Tuning a minibinder against the sulfur carrier subunit of molybdopterin synthase

The target is the molybdopterin synthase sulfur carrier subunit from an FCB group bacterium: MNIKTLFFATCRDIVGEREVSLEMAEGTTVRDLIELISSENPSFRSMEASLMVSVNQKYVDRMEVLNDGDEVAFIPPVSGG

The starting design is a 70-residue minibinder: MTNLERLREHLSQAEGLAFAGDMAGARRIYRLAQKTLKKIDREAREEGMDDSDKEEARIIRNIIKQLVSQ

Structure prediction before any mutation:
């Protein structure tokens, strides 16, 4: 299945791309997608616990199962105040 | 600090308030986010804005709206 990923702000700087299409196995979760990205971009791993994730512009938890054609957006943490 | 950075702060604040059960606080943050979005929209029309930044702002608004809705 194909997943469109969107990277904003610091995430975009780390990955080097605004948008990446990924081919993933059926039944892949948001957590699995984060692990793949982190394995290819070690700096992404340092923020993964703090990311806010949307699927099709809806806030989801990391156990959300992805479907073909889903748009997943990663919004990096703000500076702690 | 840019208006997009302010919007990201609104998202973090709204999530924290909603998680704590303070829905009145979360709705106040959503109202602030709507004001910040108006500024972002004005900047986009008058100065131009990267399509990626516009998309991020839209996504953040929708997430905050979801957090403050039942």
């Amino acid at each position: 299945m194909n997943i469109k990923t969107l990277f904003f702000a610091t995430c975009r700087d780390i990955v080097g791309e605004r948008e990446v299409s990924l081919e993933m196995a059926e039944g892949t979760t948001v957590r699995d997608l984060i692990e793949l990205i982190s394995s290819e971009n070690p700096s992404f791993r340092s923020m993964e616990a703090s990311l806010m994730v949307s699927v099709n512009q809806k806030y989801v938890d990391r156990m959300e199962v992805l479907n073909d054609g889903d748009e997943v957006a990663f919004i990096p943490p703000v500076s702690g105040g | 600090m840019t208006n997009l950075e302010r919007l990201r702060e609104h998202l973090s604040q709204a999530e924290g308030l909603a998680f704590a059960g303070d829905m009145a606080g979360a709705r106040r943050i959503y109202r602030l986010a709507q004001k910040t979005l108006k500024k972002i929209d004005r900047e986009a029309r008058e100065e131009g804005m990267d399509d990626s930044d516009k998309e991020e702002a839209r996504i953040i608004r929708n997430i905050i709206k979801q957090l403050v809705s039942q």

The site centers on the target's strands, where F8, M52 and I75 offer hydrophobic surface. Nearby target loops add Q57, Y59 and the nonpolar run of P76, P77 and V78, while R12, R18 and E71 supply charges. The binder meets this surface with helices 1 and 3.

All structures and effects on binding described here come from computational prediction, not laboratory measurement. Each round mutates the best design so far, which we call the baseline.

Round 1 pairs E55D with N62L in helix 3. The binder's E55 sits near the like-charged target E71, and its N62 hydrogen bonds to target Q57. The predicted outcome, compared with the baseline, is a loss, and the variant has no reliable bound pose. Aspartate keeps the negative charge and leucine cannot make the side-chain hydrogen bond, but either mutation could be responsible.

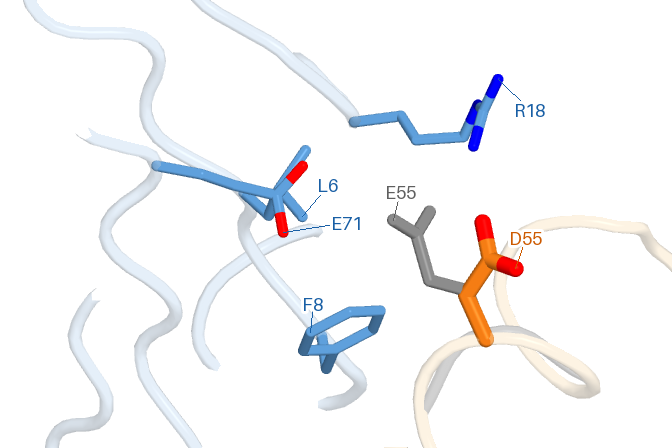
E55D overlaid on the baseline pose near target L6, F8, R18 and E71, with the old side chain gray, the new one orange and target residues blue. The close-ups each come from a single predicted structure, whose polar contacts are dashed; the text counts only contacts that most of the models share.

Round 2 combines E56A and L67F in helix 3, where E56 rests against target F8 and L67 against target Y59. Owing to these mutations, the modelled complex weakens. The binder cannot be placed with confidence, perhaps because alanine gives up contact or phenylalanine crowds its neighbor.

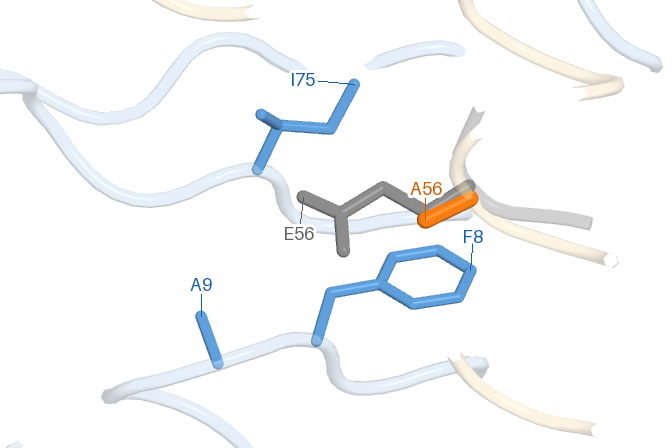
E56A overlaid on the baseline pose, with target F8, A9 and I75.

Round 3 tries S12F in helix 1, where the serine only grazes target M52 and V78. With S12F, the binder is predicted to hold the target more tightly. The ring packs against target M52, P76 and P77, and binder R8 gains contact with target I75. Methionine and proline both pair well with aromatic faces, so the ring probably fills an underused hydrophobic patch. S12F joins the baseline.

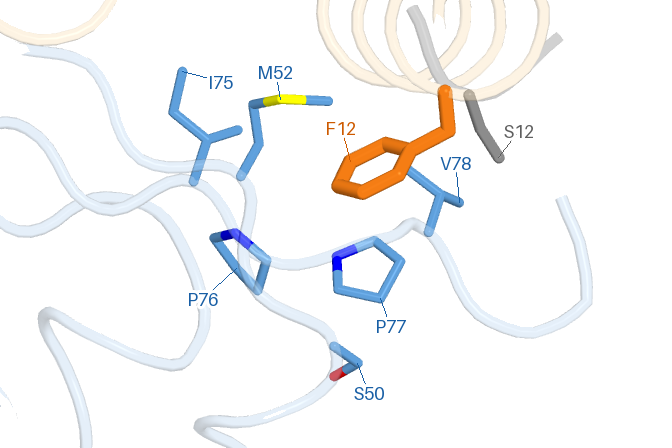
S12F among target S50, M52, I75, P76, P77 and V78.

Round 4 makes H10Y at a helix 1 position with no consistent target contact. If we introduce it, we can expect steady binding. The tyrosine finds no lasting partner either, which likely explains the indifference. The baseline keeps H10.

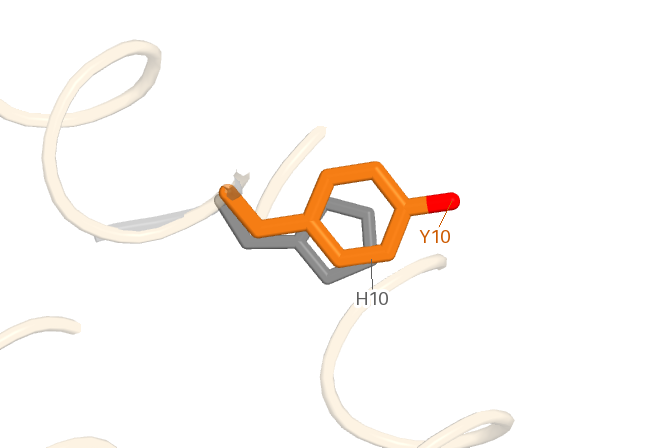
H10Y, with no target residue near enough to draw.

Round 5 puts I63W and Q66W into helix 3. I63 lies against target S54 and Y59, while Q66 touches target K58 and Y59 and hydrogen bonds to the latter's backbone. Against the baseline, the computed outcome is a large loss. No dependable pose emerges, suggesting that this closely fitted stretch cannot accommodate both tryptophans.

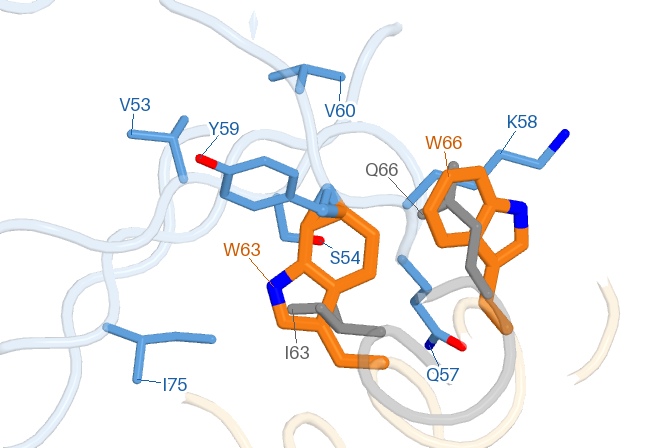
I63W and Q66W, with target residues including S54, Q57, K58 and Y59.

Round 6 tests E9Y in helix 1, where the glutamate brushes target V78 and G81. The mutation weakens the predicted complex. Tyrosine only skims target V78, and binder R8 loses its contact with target I75. The ring may disturb its neighbor while burying little surface of its own.

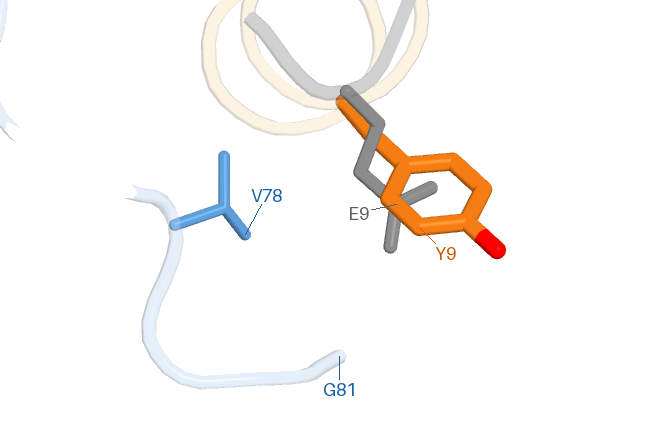
E9Y beside target V78 and G81.

Round 7 combines E5F in helix 1 with R58S in helix 3. The old residues lightly touch target V78 and Q57, respectively. With this pair, the modelled binder appears to bind less tightly. F5 packs against target V78, S58 stays marginal, and binder E55 and N62 gain packing against target L6 and Q57. However, binder R8 and Q66 let go of target I75 and K58, losses that may outweigh the additions.

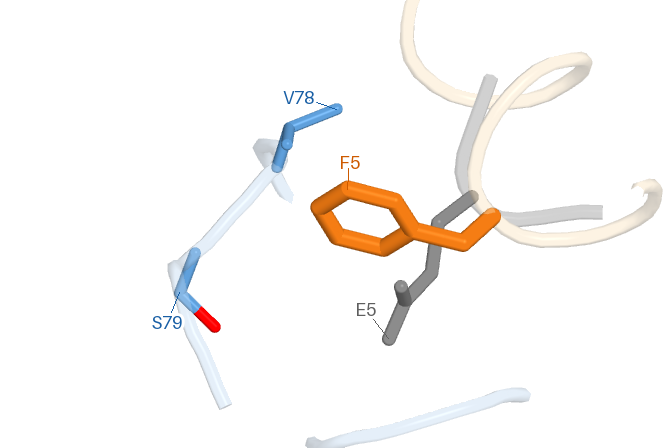
E5F beside target V78 and S79.

Round 8 makes E5L alone, replacing the same glutamate at the edge of target V78. Here the prediction is looser binding. Leucine hardly reaches that valine, and binder R8 again leaves target I75. Extra hydrophobicity seems to offer little when it stays unburied.

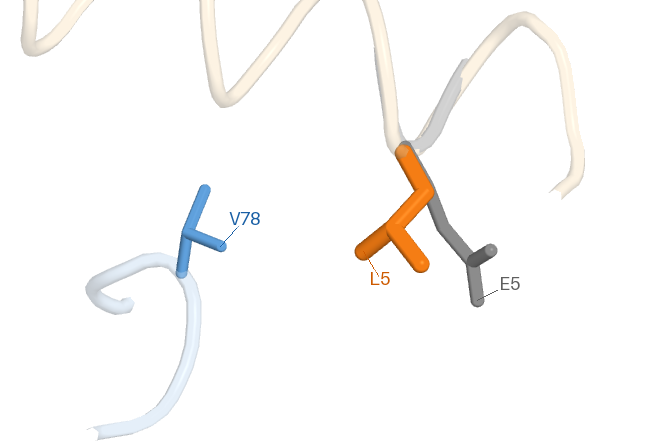
E5L next to target V78.

Round 9 joins E5K with F12Y in helix 1. E5 grazes target V78, and F12 sits against target M52, P76 and P77. The predicted result relative to the baseline is a loss. K5 packs against target V78, while Y12 keeps the ring's contacts and adds hydrogen bonds to the backbone of target M52 and I75. Binder R8 loses target I75. Stripping water from the hydroxyl may cost more than those bonds repay, though the lysine could also be responsible.

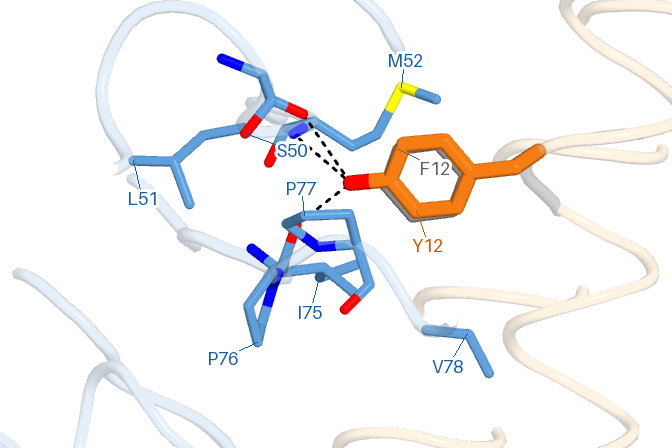
F12Y with target residues including M52, I75, P76 and P77.

Round 10 reverses a charge with E55K, at the helix 3 glutamate near target E71. The computed complex stays about as strong as before. Lysine forms a salt bridge with target E71 and packs against target L6, but binder S52 and Q66 lose packing against target R18 and K58. These changes may cancel, and exposed salt bridges are often worth little. The baseline is unchanged.

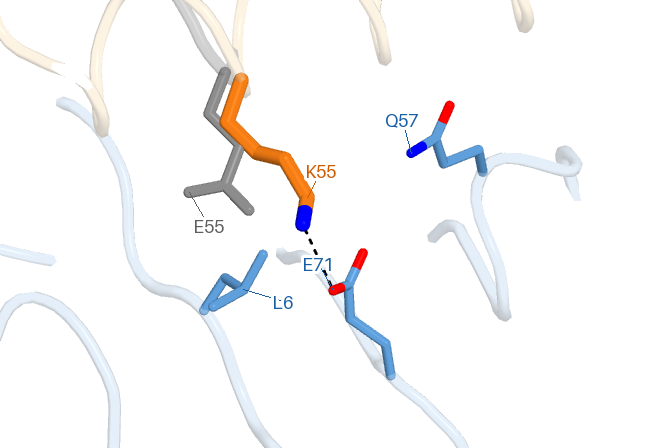
E55K with target L6, Q57 and E71.

Round 11 makes L11I in helix 1 and I59Y in helix 3. L11 contacts target M52 and I75, and I59 contacts target F8 and Q57. With both mutations, the binder is predicted to bind far less tightly, and its position becomes uncertain. Both residues face the center of the site, where altered branching or a large polar ring could spoil the fit.

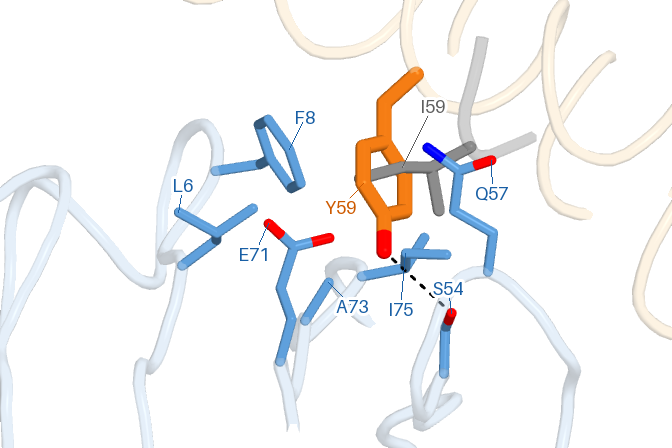
I59Y with target residues including F8, S54, Q57 and I75.

Round 12 brings E55I and N62K to helix 3, replacing the glutamate near target E71 and the asparagine bonded to target Q57. If we introduce the pair, we can expect tighter binding. I55 lightly touches target L6 and F8, while K62 keeps a hydrogen bond to target Q57 and also packs against it. Relief of charge repulsion and lysine's longer chain are both plausible contributors, and we cannot separate them. Both mutations enter the baseline.

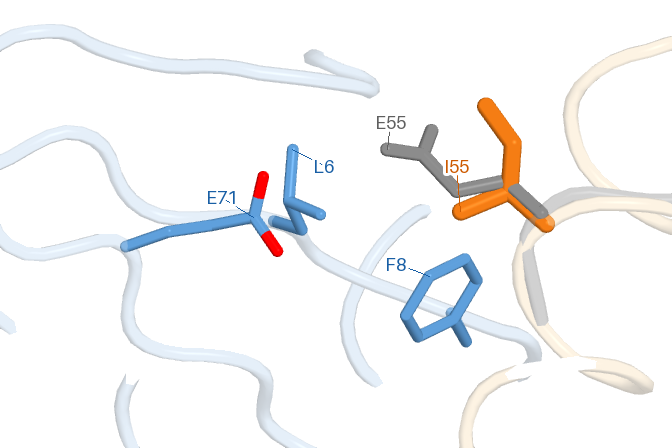
E55I with target L6, F8 and E71.

Round 13 pairs F12Y with S52G in helix 3. F12 packs against target M52, P76 and P77, and S52 hydrogen bonds to target R12. Compared with the updated baseline, the modelled outcome is a loss. Y12 retains the packing and bonds to the backbone of target S50, M52 and I75, while G52 loses the serine's bond and only brushes target F8 and R18. The cost could lie in burying the hydroxyl, in the missing bond, or in glycine loosening the helix.

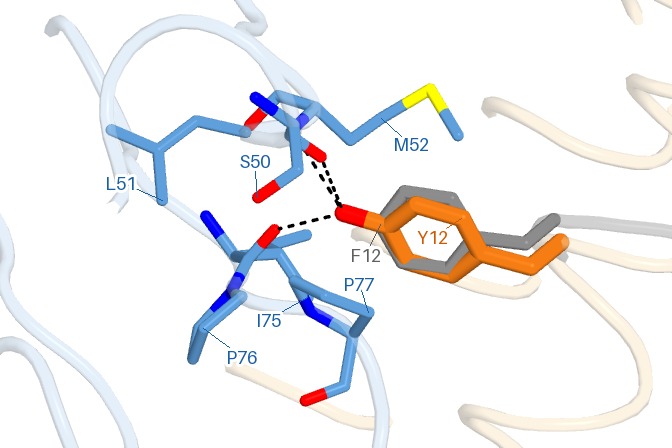
F12Y among target S50, L51, M52, I75, P76 and P77.

Round 14 tests D50H in the loop before helix 3, where the aspartate forms a salt bridge with target R18. The predicted complex holds about as well as before. Histidine packs against that arginine and binder S52 hydrogen bonds to it. Binder R8 also gains target A9, while binder I63 loses target S54. It looks like an even trade, and D50 stays.

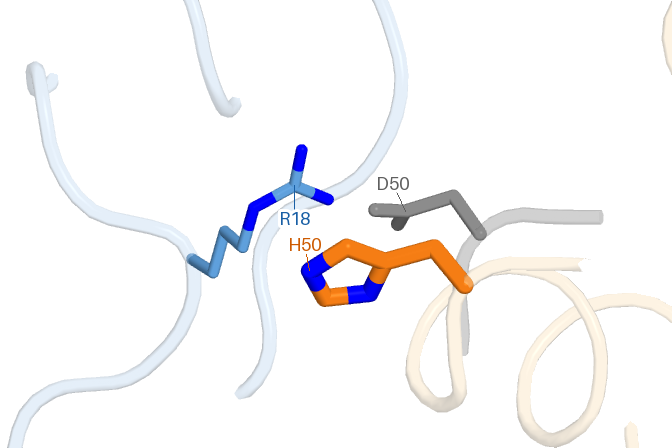
D50H beside target R18.

Round 15 combines R8W and F12Y, a turn apart in helix 1. R8 leans on target I75, and F12 on target M52, P76 and P77. With these mutations, computed binding is much weaker, and no trustworthy pose is found. Tyrosine has fitted here in other variants, so crowding by tryptophan is a reasonable suspicion, but neither mutation is tested alone.

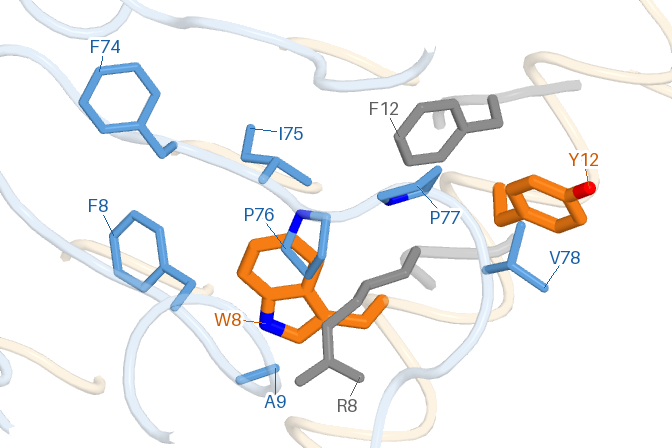
R8W and F12Y, with target residues including F8, A9, I75, P76 and P77.

Round 16 makes F12T, exchanging the ring against target M52, P76 and P77 for a small polar side chain. The expected result is looser binding. Threonine only grazes target M52 and V78, and binder R8 shifts from target I75 to A9. Threonine is probably too short to cover the prolines.

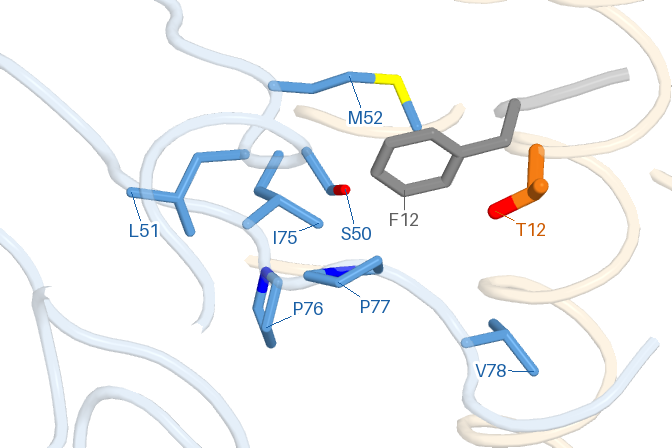
F12T with target residues including M52, P76, P77 and V78.

Round 17 tries F12I, offering the same methionine and prolines an aliphatic side chain. The predicted outcome against the baseline is a large loss. Isoleucine packs against target M52, P77 and V78 but misses P76, and binder R8 loses target I75. The patch seems to prefer a flat ring, although the contacts do not explain why isoleucine costs more than threonine.

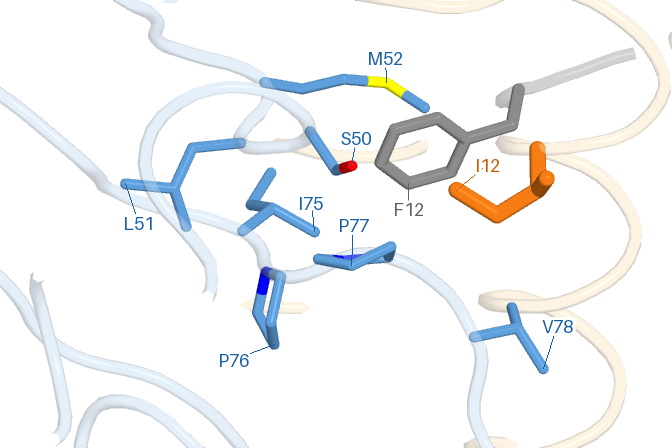
F12I with target residues including M52, P76, P77 and V78.

Round 18 makes L11A in helix 1, shortening the leucine that touches target M52 and I75. Owing to L11A, the modelled complex strengthens greatly. Alanine still touches target M52, binder I60 now reaches target I75, and binder S52 hydrogen bonds to target R18. A likely reading is that leucine acts as a spacer, and trimming it lets helix 3 settle against the target. L11A joins the baseline.

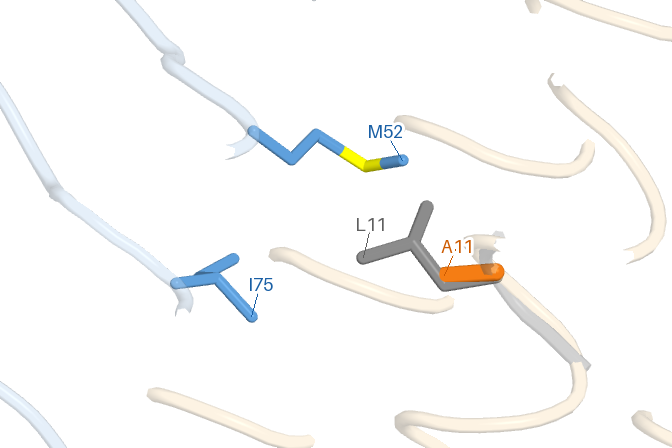
L11A beside target M52 and I75.

Round 19 tests D53Q in helix 3, where the aspartate just reaches target R12. With D53Q, the binder is predicted to bind less tightly. Glutamine has no stable target contact, and binder S52 loses its bond to target R18, although binder E5 and F19 gain contact with target V78 and Y59. The negative charge may help hold this end of the helix near the target's arginines. D53 stays.

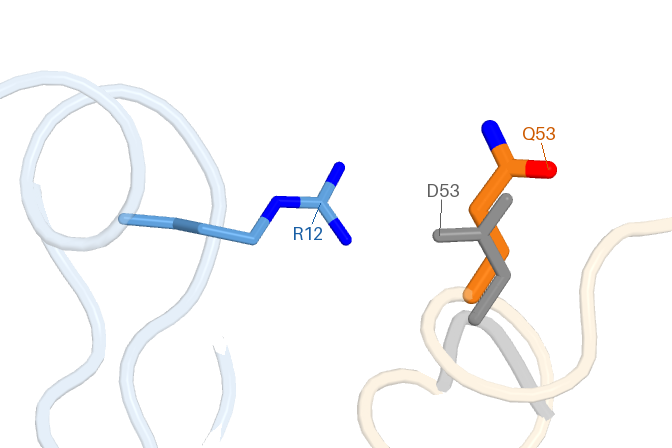
D53Q near target R12.

The best design overall carries L11A, S12F, E55I and N62K. It has a confidently modelled interface and is predicted to bind far better than the start.

Its sequence is: MTNLERLREHAFQAEGLAFAGDMAGARRIYRLAQKTLKKIDREAREEGMDDSDKIEARIIRKIIKQLVSQ

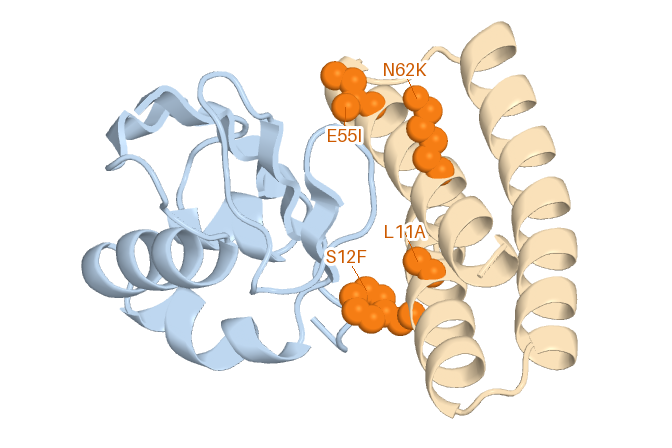
The final complex, with the target pale blue, the binder pale orange and side chains that differ from the start as orange spheres.

The predictions favor a binder that fits closely over target M52, I75, P76 and P77. On helix 1, that means phenylalanine at position 12 beside a small alanine at 11, with R8 lying against target I75 and V78, and E15 hydrogen bonding to target Y59. On helix 3, the aliphatic I59, I60, I63 and L67 cover target F8, I75, M52 and Y59, helped by binder E56 and Q66.

Around that core, the predictions favor isoleucine at binder position 55 together with lysine at 62, a pair that removes a negative charge near target E71 and preserves the hydrogen bond to target Q57. Near the target's arginines, the best design keeps serine at 52 and aspartate at 53, while position 50 accepts either aspartate or histidine.

The predictions disfavor replacing the binder's F12 with a branched side chain, and every combination containing tyrosine there ranks lower, even when it adds hydrogen bonds. Combinations that put large aromatics at binder positions 8, 59, or 63 and 66 fare especially poorly, and no variant altered at the peripheral positions 5 or 9 helps. For this target, predicted binding appears to depend more on side chains that let both helices sit close than on added bulk or extra bonds.